# Reading Antibody Edits Against UPF0122 Protein GX299_10675

The target is UPF0122 protein GX299_10675.

Target sequence: MDDILELTLLYDFYGELLTQKQKLVYEMYYQNDLSLSEIGQELSVSRQAVRDQLKRTEGILYGYEQKLQLVSRFLQQQRAVRQMKHMIEELEKQYSLSEEGIAALEKIKGIADEILE

Starting antibody Fv, numbered sequentially along each chain: VH: EVQLLESGGGLVQPGGSLRLSCAASGFTFSSYAMSWVRQAPGKGLEWVSSIRKDGSSTYYADSVKGRFTISRDNSKNTLYLQMNSLRAEDTAVYYCARDLESERRLRYEFTVWGQGTTVTVSS VL: QAVLTQPASLSASPGASASLTCTLRSGINVRVYKIYWYQQKPGSPPQYLLRYASDSSKQQGSGVPSRFSGSKDASANAGILLISGLQSEDEADYYCMIGNSREAVFGGGTKLTVL

In silico complex, binder last:
Amino acid sequence: MDDILELTLLYDFYGELLTQKQKLVYEMYYQNDLSLSEIGQELSVSRQAVRDQLKRTEGILYGYEQKLQLVSRFLQQQRAVRQMKHMIEELEKQYSLSEEGIAALEKIKGIADEILE
Amino acid sequence: EVQLLESGGGLVQPGGSLRLSCAASGFTFSSYAMSWVRQAPGKGLEWVSSIRKDGSSTYYADSVKGRFTISRDNSKNTLYLQMNSLRAEDTAVYYCARDLESERRLRYEFTVWGQGTTVTVSS
Amino acid sequence: QAVLTQPASLSASPGASASLTCTLRSGINVRVYKIYWYQQKPGSPPQYLLRYASDSSKQQGSGVPSRFSGSKDASANAGILLISGLQSEDEADYYCMIGNSREAVFGGGTKLTVL
């Protein structure tokens, strides 16, 4: 899995539990690609202070995930729903389905797409 | 000379499919992220999709998510966009653009653009 | 609620300056974003002009004249493209853009007319 994607998901699920300063620095670095030096200049702190704060914030986010598993559950559900879509597509290939059968499978795929959204 | 050359555009009915290609030359294709940006007639630019240099991650605008698939073949220096379930609002010029990436994210710094290929979705 | 708002058009005289604004939606702070600018002339693909995050973090595109510069107006929550010493060849559409880890968004564009 892409480490950037994992950190993005951690922030999506748990970012509102961070302080405003933690959110701001995390967003500047990970979302908006500012360097440690640029963030330090903006906040009037050293680049090492920025690095230390980011490391603490990451530890907090991973700590929430260790206890709550929201990202892990989300990814697991995403994989399961994609597998169901694939199985439906294989059924459509293997069997001659009635017009009603095809319409029903398309409705089920539509529900899967809503979940994957 | 650094070049991007799009192809595969054309006229297609609503609900149809089309596959766009973008041939890259003059630079190390596998070192760059790549993006598709479109422009409807008389309208502004709209980012469509991006892919990291190794193909490990793909990104899509909400308007195309689930219908379009970006891919790349680094051995052929070619970027692709598979467009399914096409709609009238997908009518646009589609540009291939060279992007950059950092360890943290795509940069969306489109320094090289192709000339575009036109997709028209009409009955 | 557009993420980026640009005026549809702007006119200025040759030799003058044009200041093109790119205003971010309420709730999206210009302070934390790099602002990208692109130029597009009729019948041509867009061209990268520059990006601006701060005076210490900016980049001019290759071959882009120094009369093009970026800045931010924090009180207006806006990125600014300044074009000084306007030339007739600067007549074009100008797009701002921001991005994050998942997506990029362009403004609607400003048509600059040099009269």

All structures and binding outcomes here are computed by a model, and none is measured.

## Heavy-chain p.Tyr59Asp/p.Ser102Val

Q: What do an acid in CDR-H2 and a valine in CDR-H3 do?

A: The predicted effect is negative. Neither this variant nor the starting design has a reliable pose, so contacts cannot explain why. The start remains the template, the design on which edits are made.

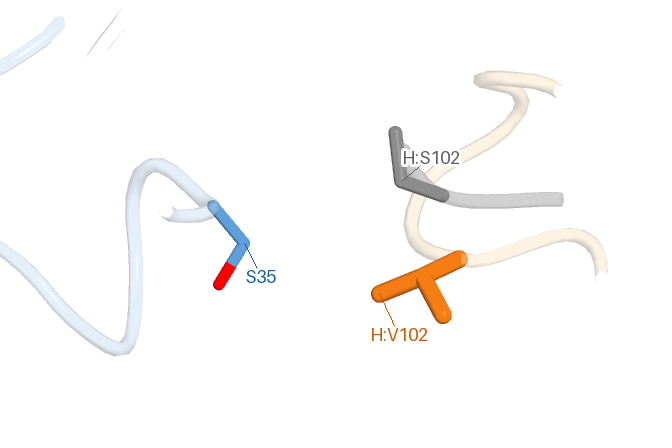
Heavy-chain p.Ser102Val near target Ser35, with the old binder laid onto the new pose (old side chain gray, new orange, target blue). Only one of the repeated predictions is pictured each time, with dashes for its possible hydrogen bonds; some don't hold up in repeat predictions, and the text doesn't count them.

## Light-chain p.Lys34Glu/p.Ser101Leu

Q: How does a charge reversal in CDR-L1 fare alongside leucine in CDR-L3?

A: The pair underperforms in silico and is dropped. The binder's placement is still too uncertain to suggest a reason.

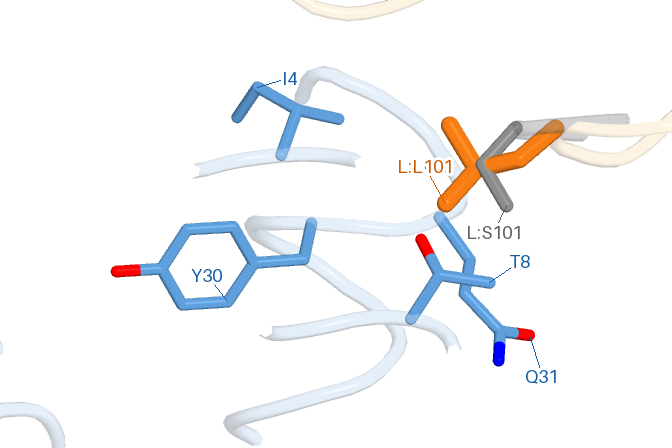
Light-chain p.Ser101Leu with target Ile4, Thr8, Tyr30 and Gln31.

## Heavy-chain p.Ser102Thr / light-chain p.Val32Ala

Q: What if CDR-H3 gains a methyl group while a CDR-L1 side chain shrinks?

A: The change is predicted to be neutral. No dependable pose emerges, and the template stays.

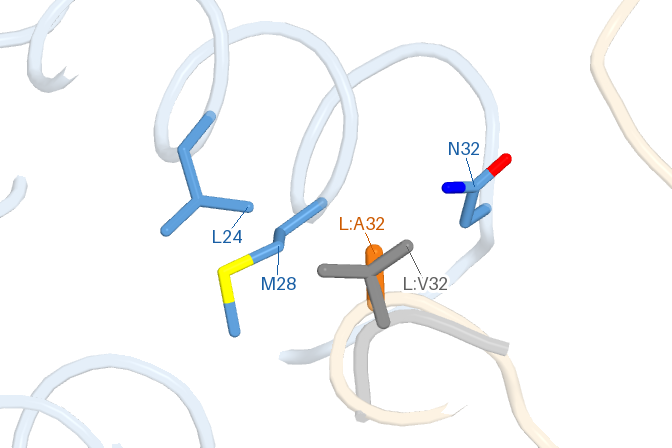
Light-chain p.Val32Ala with target Leu24, Met28 and Asn32.

## Light-chain p.Ala53Val/p.Ser54Thr

Q: What happens when two CDR-L2 neighbors become beta-branched?

A: This variant far outperforms the start in silico and becomes the template. A credible pose now appears: light-chain Val53 rests against target Leu34 and Glu38, while light-chain Thr54 touches and hydrogen-bonds to target Gln41. The modest extra bulk may fit this surface more snugly, though neither edit is tested alone.

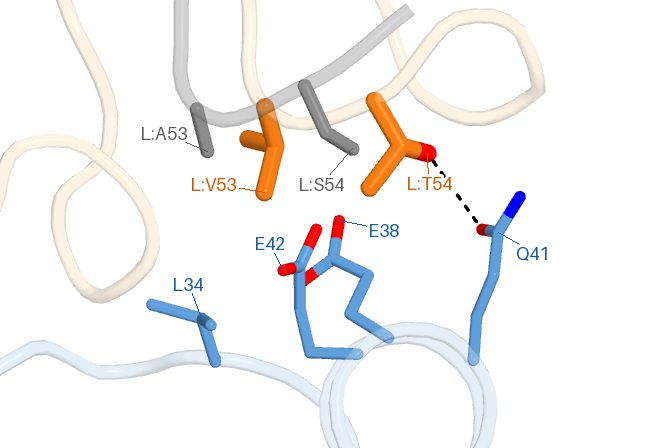
Light-chain p.Ala53Val/p.Ser54Thr with target Leu34, Glu38, Gln41 and Glu42.

## Light-chain p.Tyr33Asn/p.Ser101Phe

Q: What follows when CDR-L1 loses an aromatic ring and CDR-L3 gains one?

A: The pair is predicted to be harmful and is discarded. Light-chain Tyr33 lies against target Asn32, which its replacement only grazes. Light-chain Phe101 keeps the backbone hydrogen bond to target Gln31 and reaches Thr8, but other contacts with target Gln31, Asn32 and Glu42 disappear, perhaps outweighing that gain.

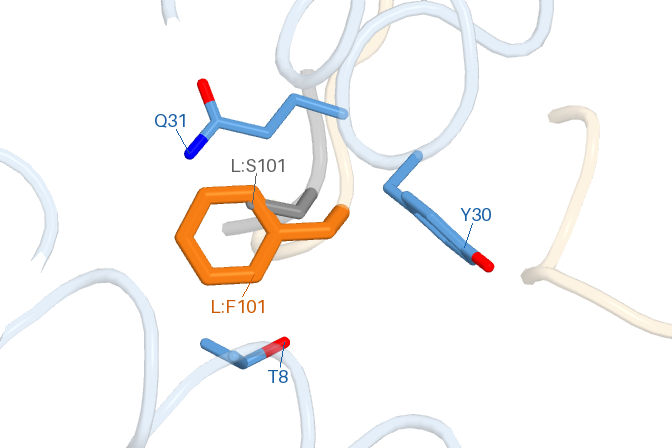
Light-chain p.Ser101Phe with target Thr8, Tyr30 and Gln31.

## Light-chain p.Val53Ile/p.Ser101Thr

Q: What does one extra carbon each in CDR-L2 and CDR-L3 do?

A: It is predicted to weaken binding, so the template stays. Light-chain Ile53 keeps target Leu34 but loses Glu38, and light-chain Thr101 loses the backbone bond to target Gln31. The bond from light-chain Thr54 to target Gln41 also goes, suggesting a fit sensitive to shape.

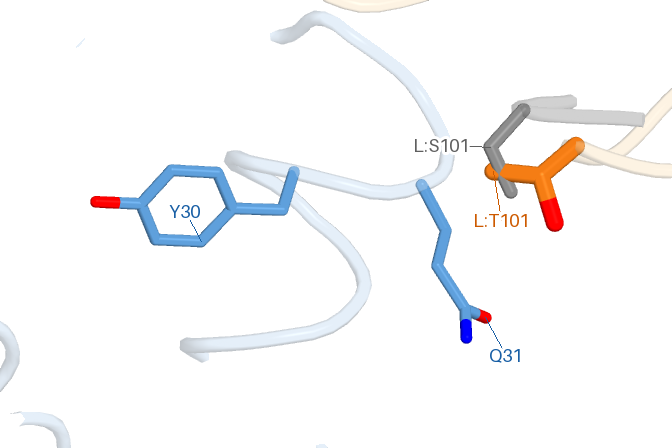
Light-chain p.Ser101Thr with target Tyr30 and Gln31.

## Light-chain p.Arg31Lys/p.Val53Ile

Q: And if that isoleucine comes with a swap of basic residues in CDR-L1?

A: The combination is predicted to be severely damaging and is dropped. In the template, light-chain Arg31 forms a salt bridge with target Glu42 and bonds to its backbone. The variant has no reliable pose, leaving the cause unclear.

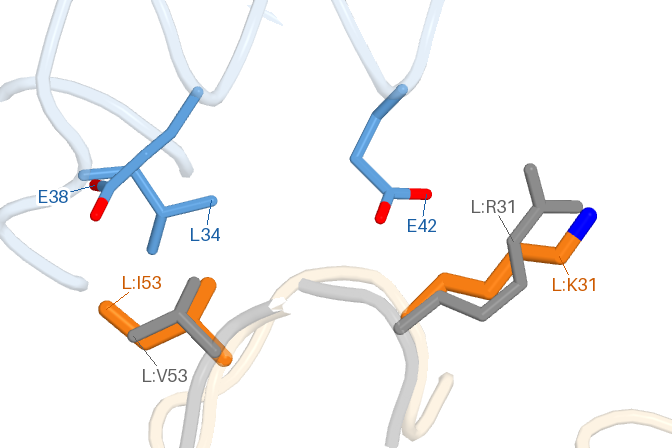
Light-chain p.Arg31Lys/p.Val53Ile with target Leu34, Glu38 and Glu42.

## Light-chain p.Lys34Gly/p.Val53Tyr

Q: How do glycine in CDR-L1 and a large ring in CDR-L2 fare?

A: They underperform in silico and are not kept. Light-chain Gly34 gives up lysine's salt bridge to target Asp33, while light-chain Tyr53 meets target Met28, Asn32 and Leu34 but leaves Glu38. The pose shifts, possibly to accommodate the ring, and heavy-chain Arg105 loses contacts with target Asn32.

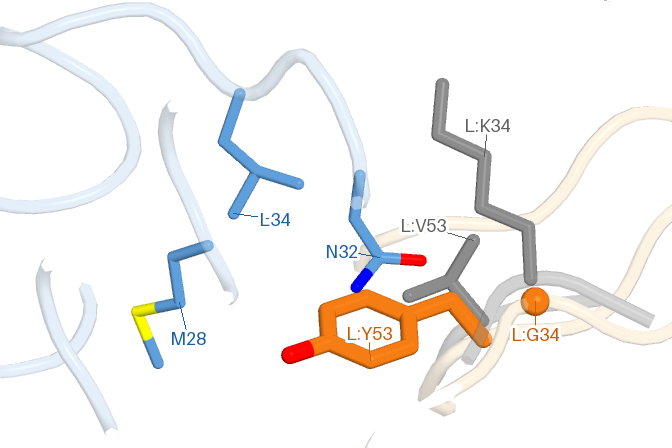
Light-chain p.Lys34Gly/p.Val53Tyr with target Met28, Asn32 and Leu34, the old binder overlaid on the new pose.

## Light-chain p.Lys34Ala/p.Arg102Lys

Q: What about alanine at that CDR-L1 position, with lysine in CDR-L3?

A: This is predicted to be tolerated, without displacing the template. Salt bridges to target Asp33 and Asp12 vanish. However, light-chain Arg51 now bonds to the backbone of target Asp33 and pairs with target Glu38, which may compensate.

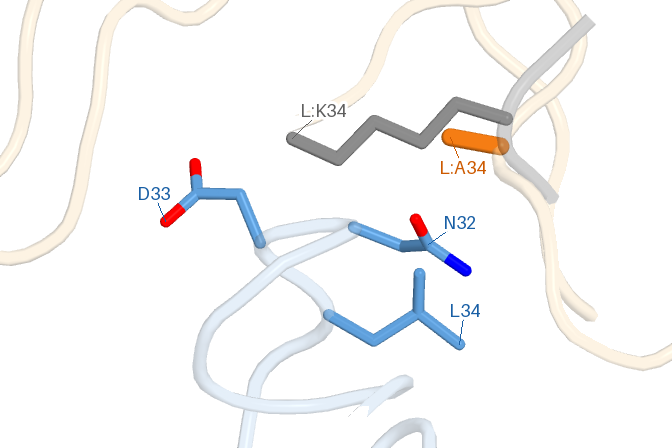
Light-chain p.Lys34Ala with target Asn32, Asp33 and Leu34.

## Heavy-chain p.Ser102Asn / light-chain p.Ser101Asn

Q: What if amides replace hydroxyls in CDR-H3 and CDR-L3?

A: The predicted effect is positive, and both edits join the template. Each keeps serine's hydrogen bond, heavy-chain Asn102 to target Asp33 and light-chain Asn101 backbone to backbone with target Gln31. Heavy-chain Arg104 trades a bond to target Tyr29 for one to the backbone of target Leu34, so the benefit may be indirect.

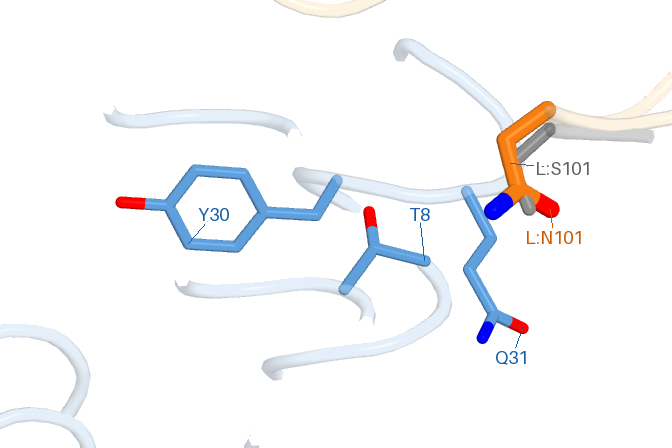
Light-chain p.Ser101Asn with target Thr8, Tyr30 and Gln31.

## Heavy-chain p.Leu106Val / light-chain p.Val32Ala

Q: What comes of trimming hydrophobic side chains in CDR-H3 and CDR-L1?

A: The pair is predicted to be advantageous and is carried forward. Heavy-chain position 106 has no lasting target contact either way, and light-chain Ala32 keeps valine's contacts with target Met28 and Asn32. The binder may settle differently, since target Glu42 gains packing from light-chain Thr54 and a salt bridge from light-chain framework Lys72.

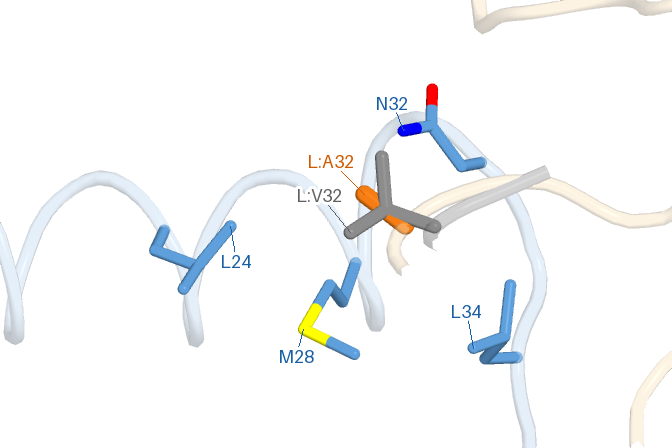
Light-chain p.Val32Ala with target Leu24, Met28, Asn32 and Leu34.

## Heavy-chain p.Asn102Arg/p.Arg104Ser

Q: What happens when an arginine moves two places along CDR-H3?

A: Binding is predicted to weaken, and the template stays. Heavy-chain Asn102 and Arg104 both engage target Asp33, and the arginine also contacts target Tyr29, Tyr30 and Leu34. Neither replacement holds a steady contact, suggesting that the charge must be suitably placed.

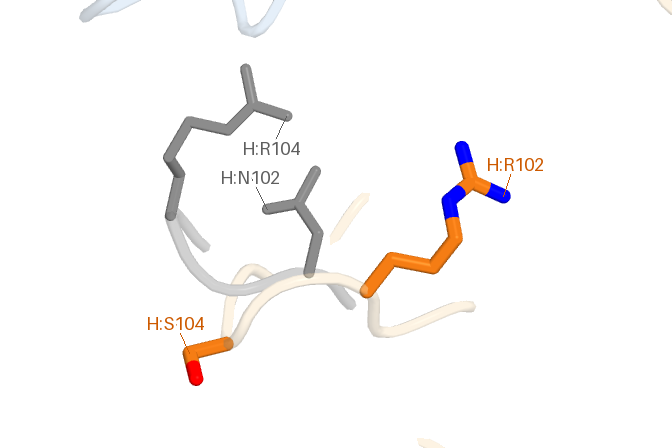
Heavy-chain p.Asn102Arg/p.Arg104Ser, the old binder overlaid on the new pose, with no target residue in drawing range.

## Light-chain p.Tyr33Val/p.Ser56Trp

Q: How do valine in CDR-L1 and tryptophan in CDR-L2 compare with the template?

A: They are predicted to be damaging and are dropped. Light-chain Val33 only brushes target Asn32, and light-chain Trp56 replaces a hydrogen bond to target Gln41 with packing. Light-chain Lys72 also loses its bridge to target Glu42. Any of these losses could contribute.

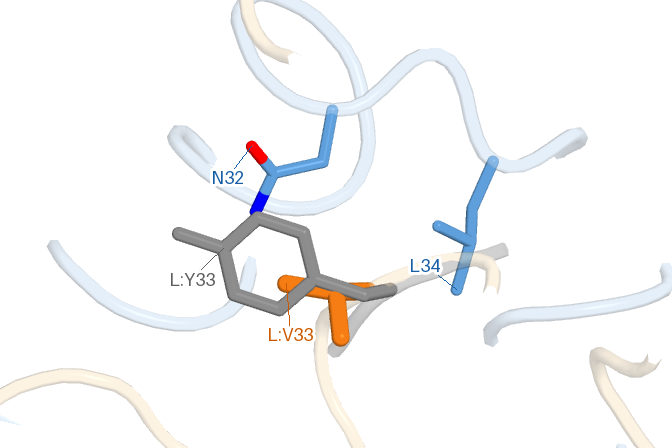
Light-chain p.Tyr33Val with target Asn32 and Leu34.

## Heavy-chain p.Arg107His / light-chain p.Arg31Asn

Q: What if CDR-H3 and CDR-L1 each give up an arginine?

A: The exchange is predicted to be harmless, leaving the template unchanged. Their salt bridges to target Asp33 and Glu42 disappear, while heavy-chain Arg105 gains packing against target Asn32. Both acids have other basic partners, which may make these bridges dispensable.

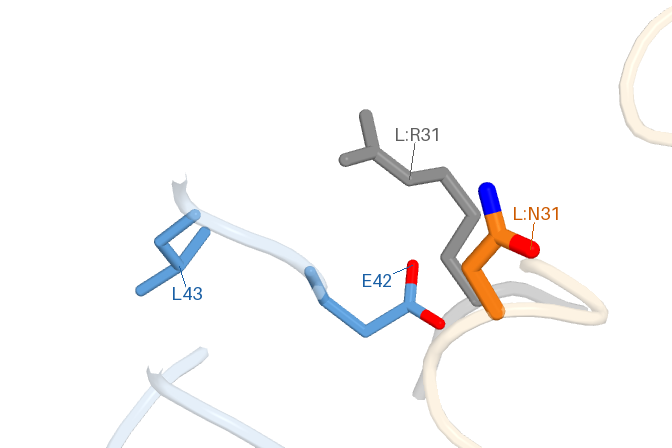
Light-chain p.Arg31Asn with target Glu42 and Leu43.

## Light-chain p.Arg31Gly/p.Tyr33His

Q: What do glycine and histidine do together in CDR-L1?

A: They are predicted to be tolerated but are not adopted. Several contacts with target Glu42 fade, yet light-chain His33 still lies against target Asn32. A flat ring may preserve packing that asparagine and valine cannot.

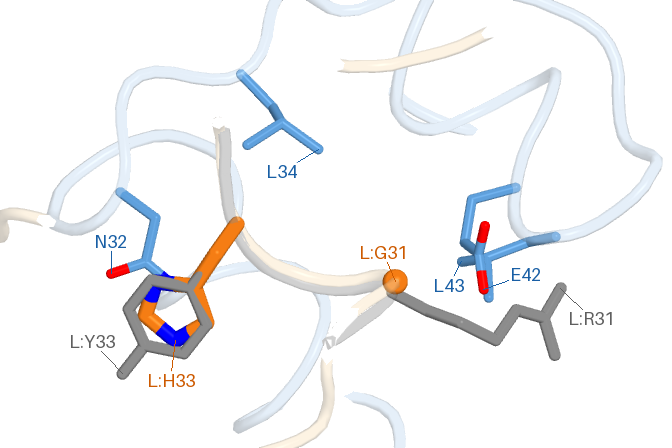
Light-chain p.Arg31Gly/p.Tyr33His with target Asn32, Leu34, Glu42 and Leu43.

## Light-chain p.Lys34Arg/p.Asn101Ile

Q: How does a larger base in CDR-L1 combine with isoleucine in CDR-L3?

A: The predicted effect is strongly negative, so the template stays. Light-chain Arg34 keeps target Asp33 and adds a bridge to Glu38, but stops packing against Leu34. Light-chain Ile101 retains only the backbone bond to target Gln31. Packing against target Met28 and Gln41 also suffers, so a poorer fit may outweigh the extra bridge.

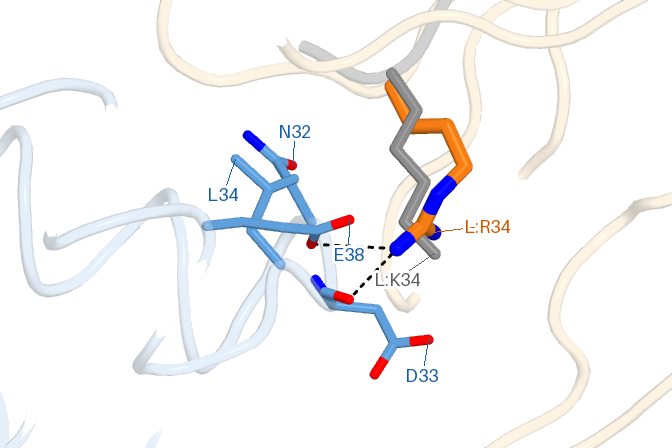
Light-chain p.Lys34Arg with target Asn32, Asp33, Leu34 and Glu38.

## Light-chain p.Arg31Gln/p.Thr54Gln

Q: What does glutamine do in both CDR-L1 and CDR-L2?

A: The variant performs about level in silico, and the template stands. Light-chain Gln31 touches target Glu42 without arginine's polar bonds, and the light-chain Lys72 bridge goes. Light-chain Gln54 moves its hydrogen bond from target Gln41 to the Glu38 backbone, plausibly an even trade.

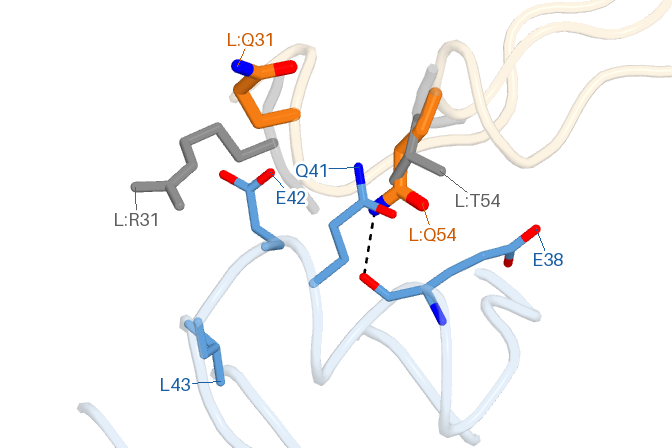
Light-chain p.Arg31Gln/p.Thr54Gln with target Glu38, Gln41, Glu42 and Leu43.

## Heavy-chain p.Ser102Asn/p.Leu106Val with light-chain p.Val32Ala/p.Ala53Val/p.Ser54Thr/p.Ser101Asn

These edits make up the best design overall. It far outperforms the start in silico, with moderate confidence in its predicted interface.

Final sequence: VH: EVQLLESGGGLVQPGGSLRLSCAASGFTFSSYAMSWVRQAPGKGLEWVSSIRKDGSSTYYADSVKGRFTISRDNSKNTLYLQMNSLRAEDTAVYYCARDLENERRVRYEFTVWGQGTTVTVSS VL: QAVLTQPASLSASPGASASLTCTLRSGINVRAYKIYWYQQKPGSPPQYLLRYVTDSSKQQGSGVPSRFSGSKDASANAGILLISGLQSEDEADYYCMIGNNREAVFGGGTKLTVL

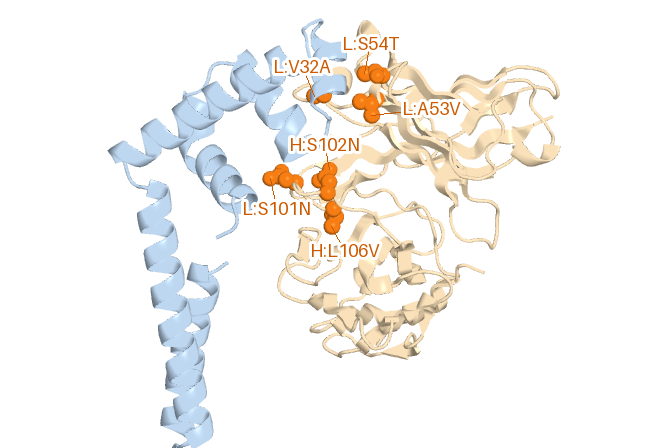
The whole final complex, target pale blue and binder pale orange, with side chains that differ from the start as orange spheres.

Because edits come in pairs, the preferences at each position are inferences. The predictions favor hydrogen-bond donors and positive charge around target Asp33, supplied by heavy-chain Asn102 and Arg104 and light-chain Lys34, although alanine is tolerated at the last. Heavy-chain Arg105 holds the neighboring target backbone.

On the light chain, they favor valine at 53 against target Leu34 and Glu38, and polar side chains at 54 and 56 beside target Gln41. They also favor a small residue at 32 by target Met28, a ring at 33 against target Asn32, and asparagine or serine at 101 beside target Gln31. The salt bridges to target Asp12 and Glu42 appear less important.

The predictions argue against enlarging light-chain Val53, placing hydrophobic or beta-branched residues at light-chain 101, or relocating heavy-chain Arg104. Even swaps between lysine and arginine in CDR-L1 deserve caution, since they accompany both of the large predicted losses.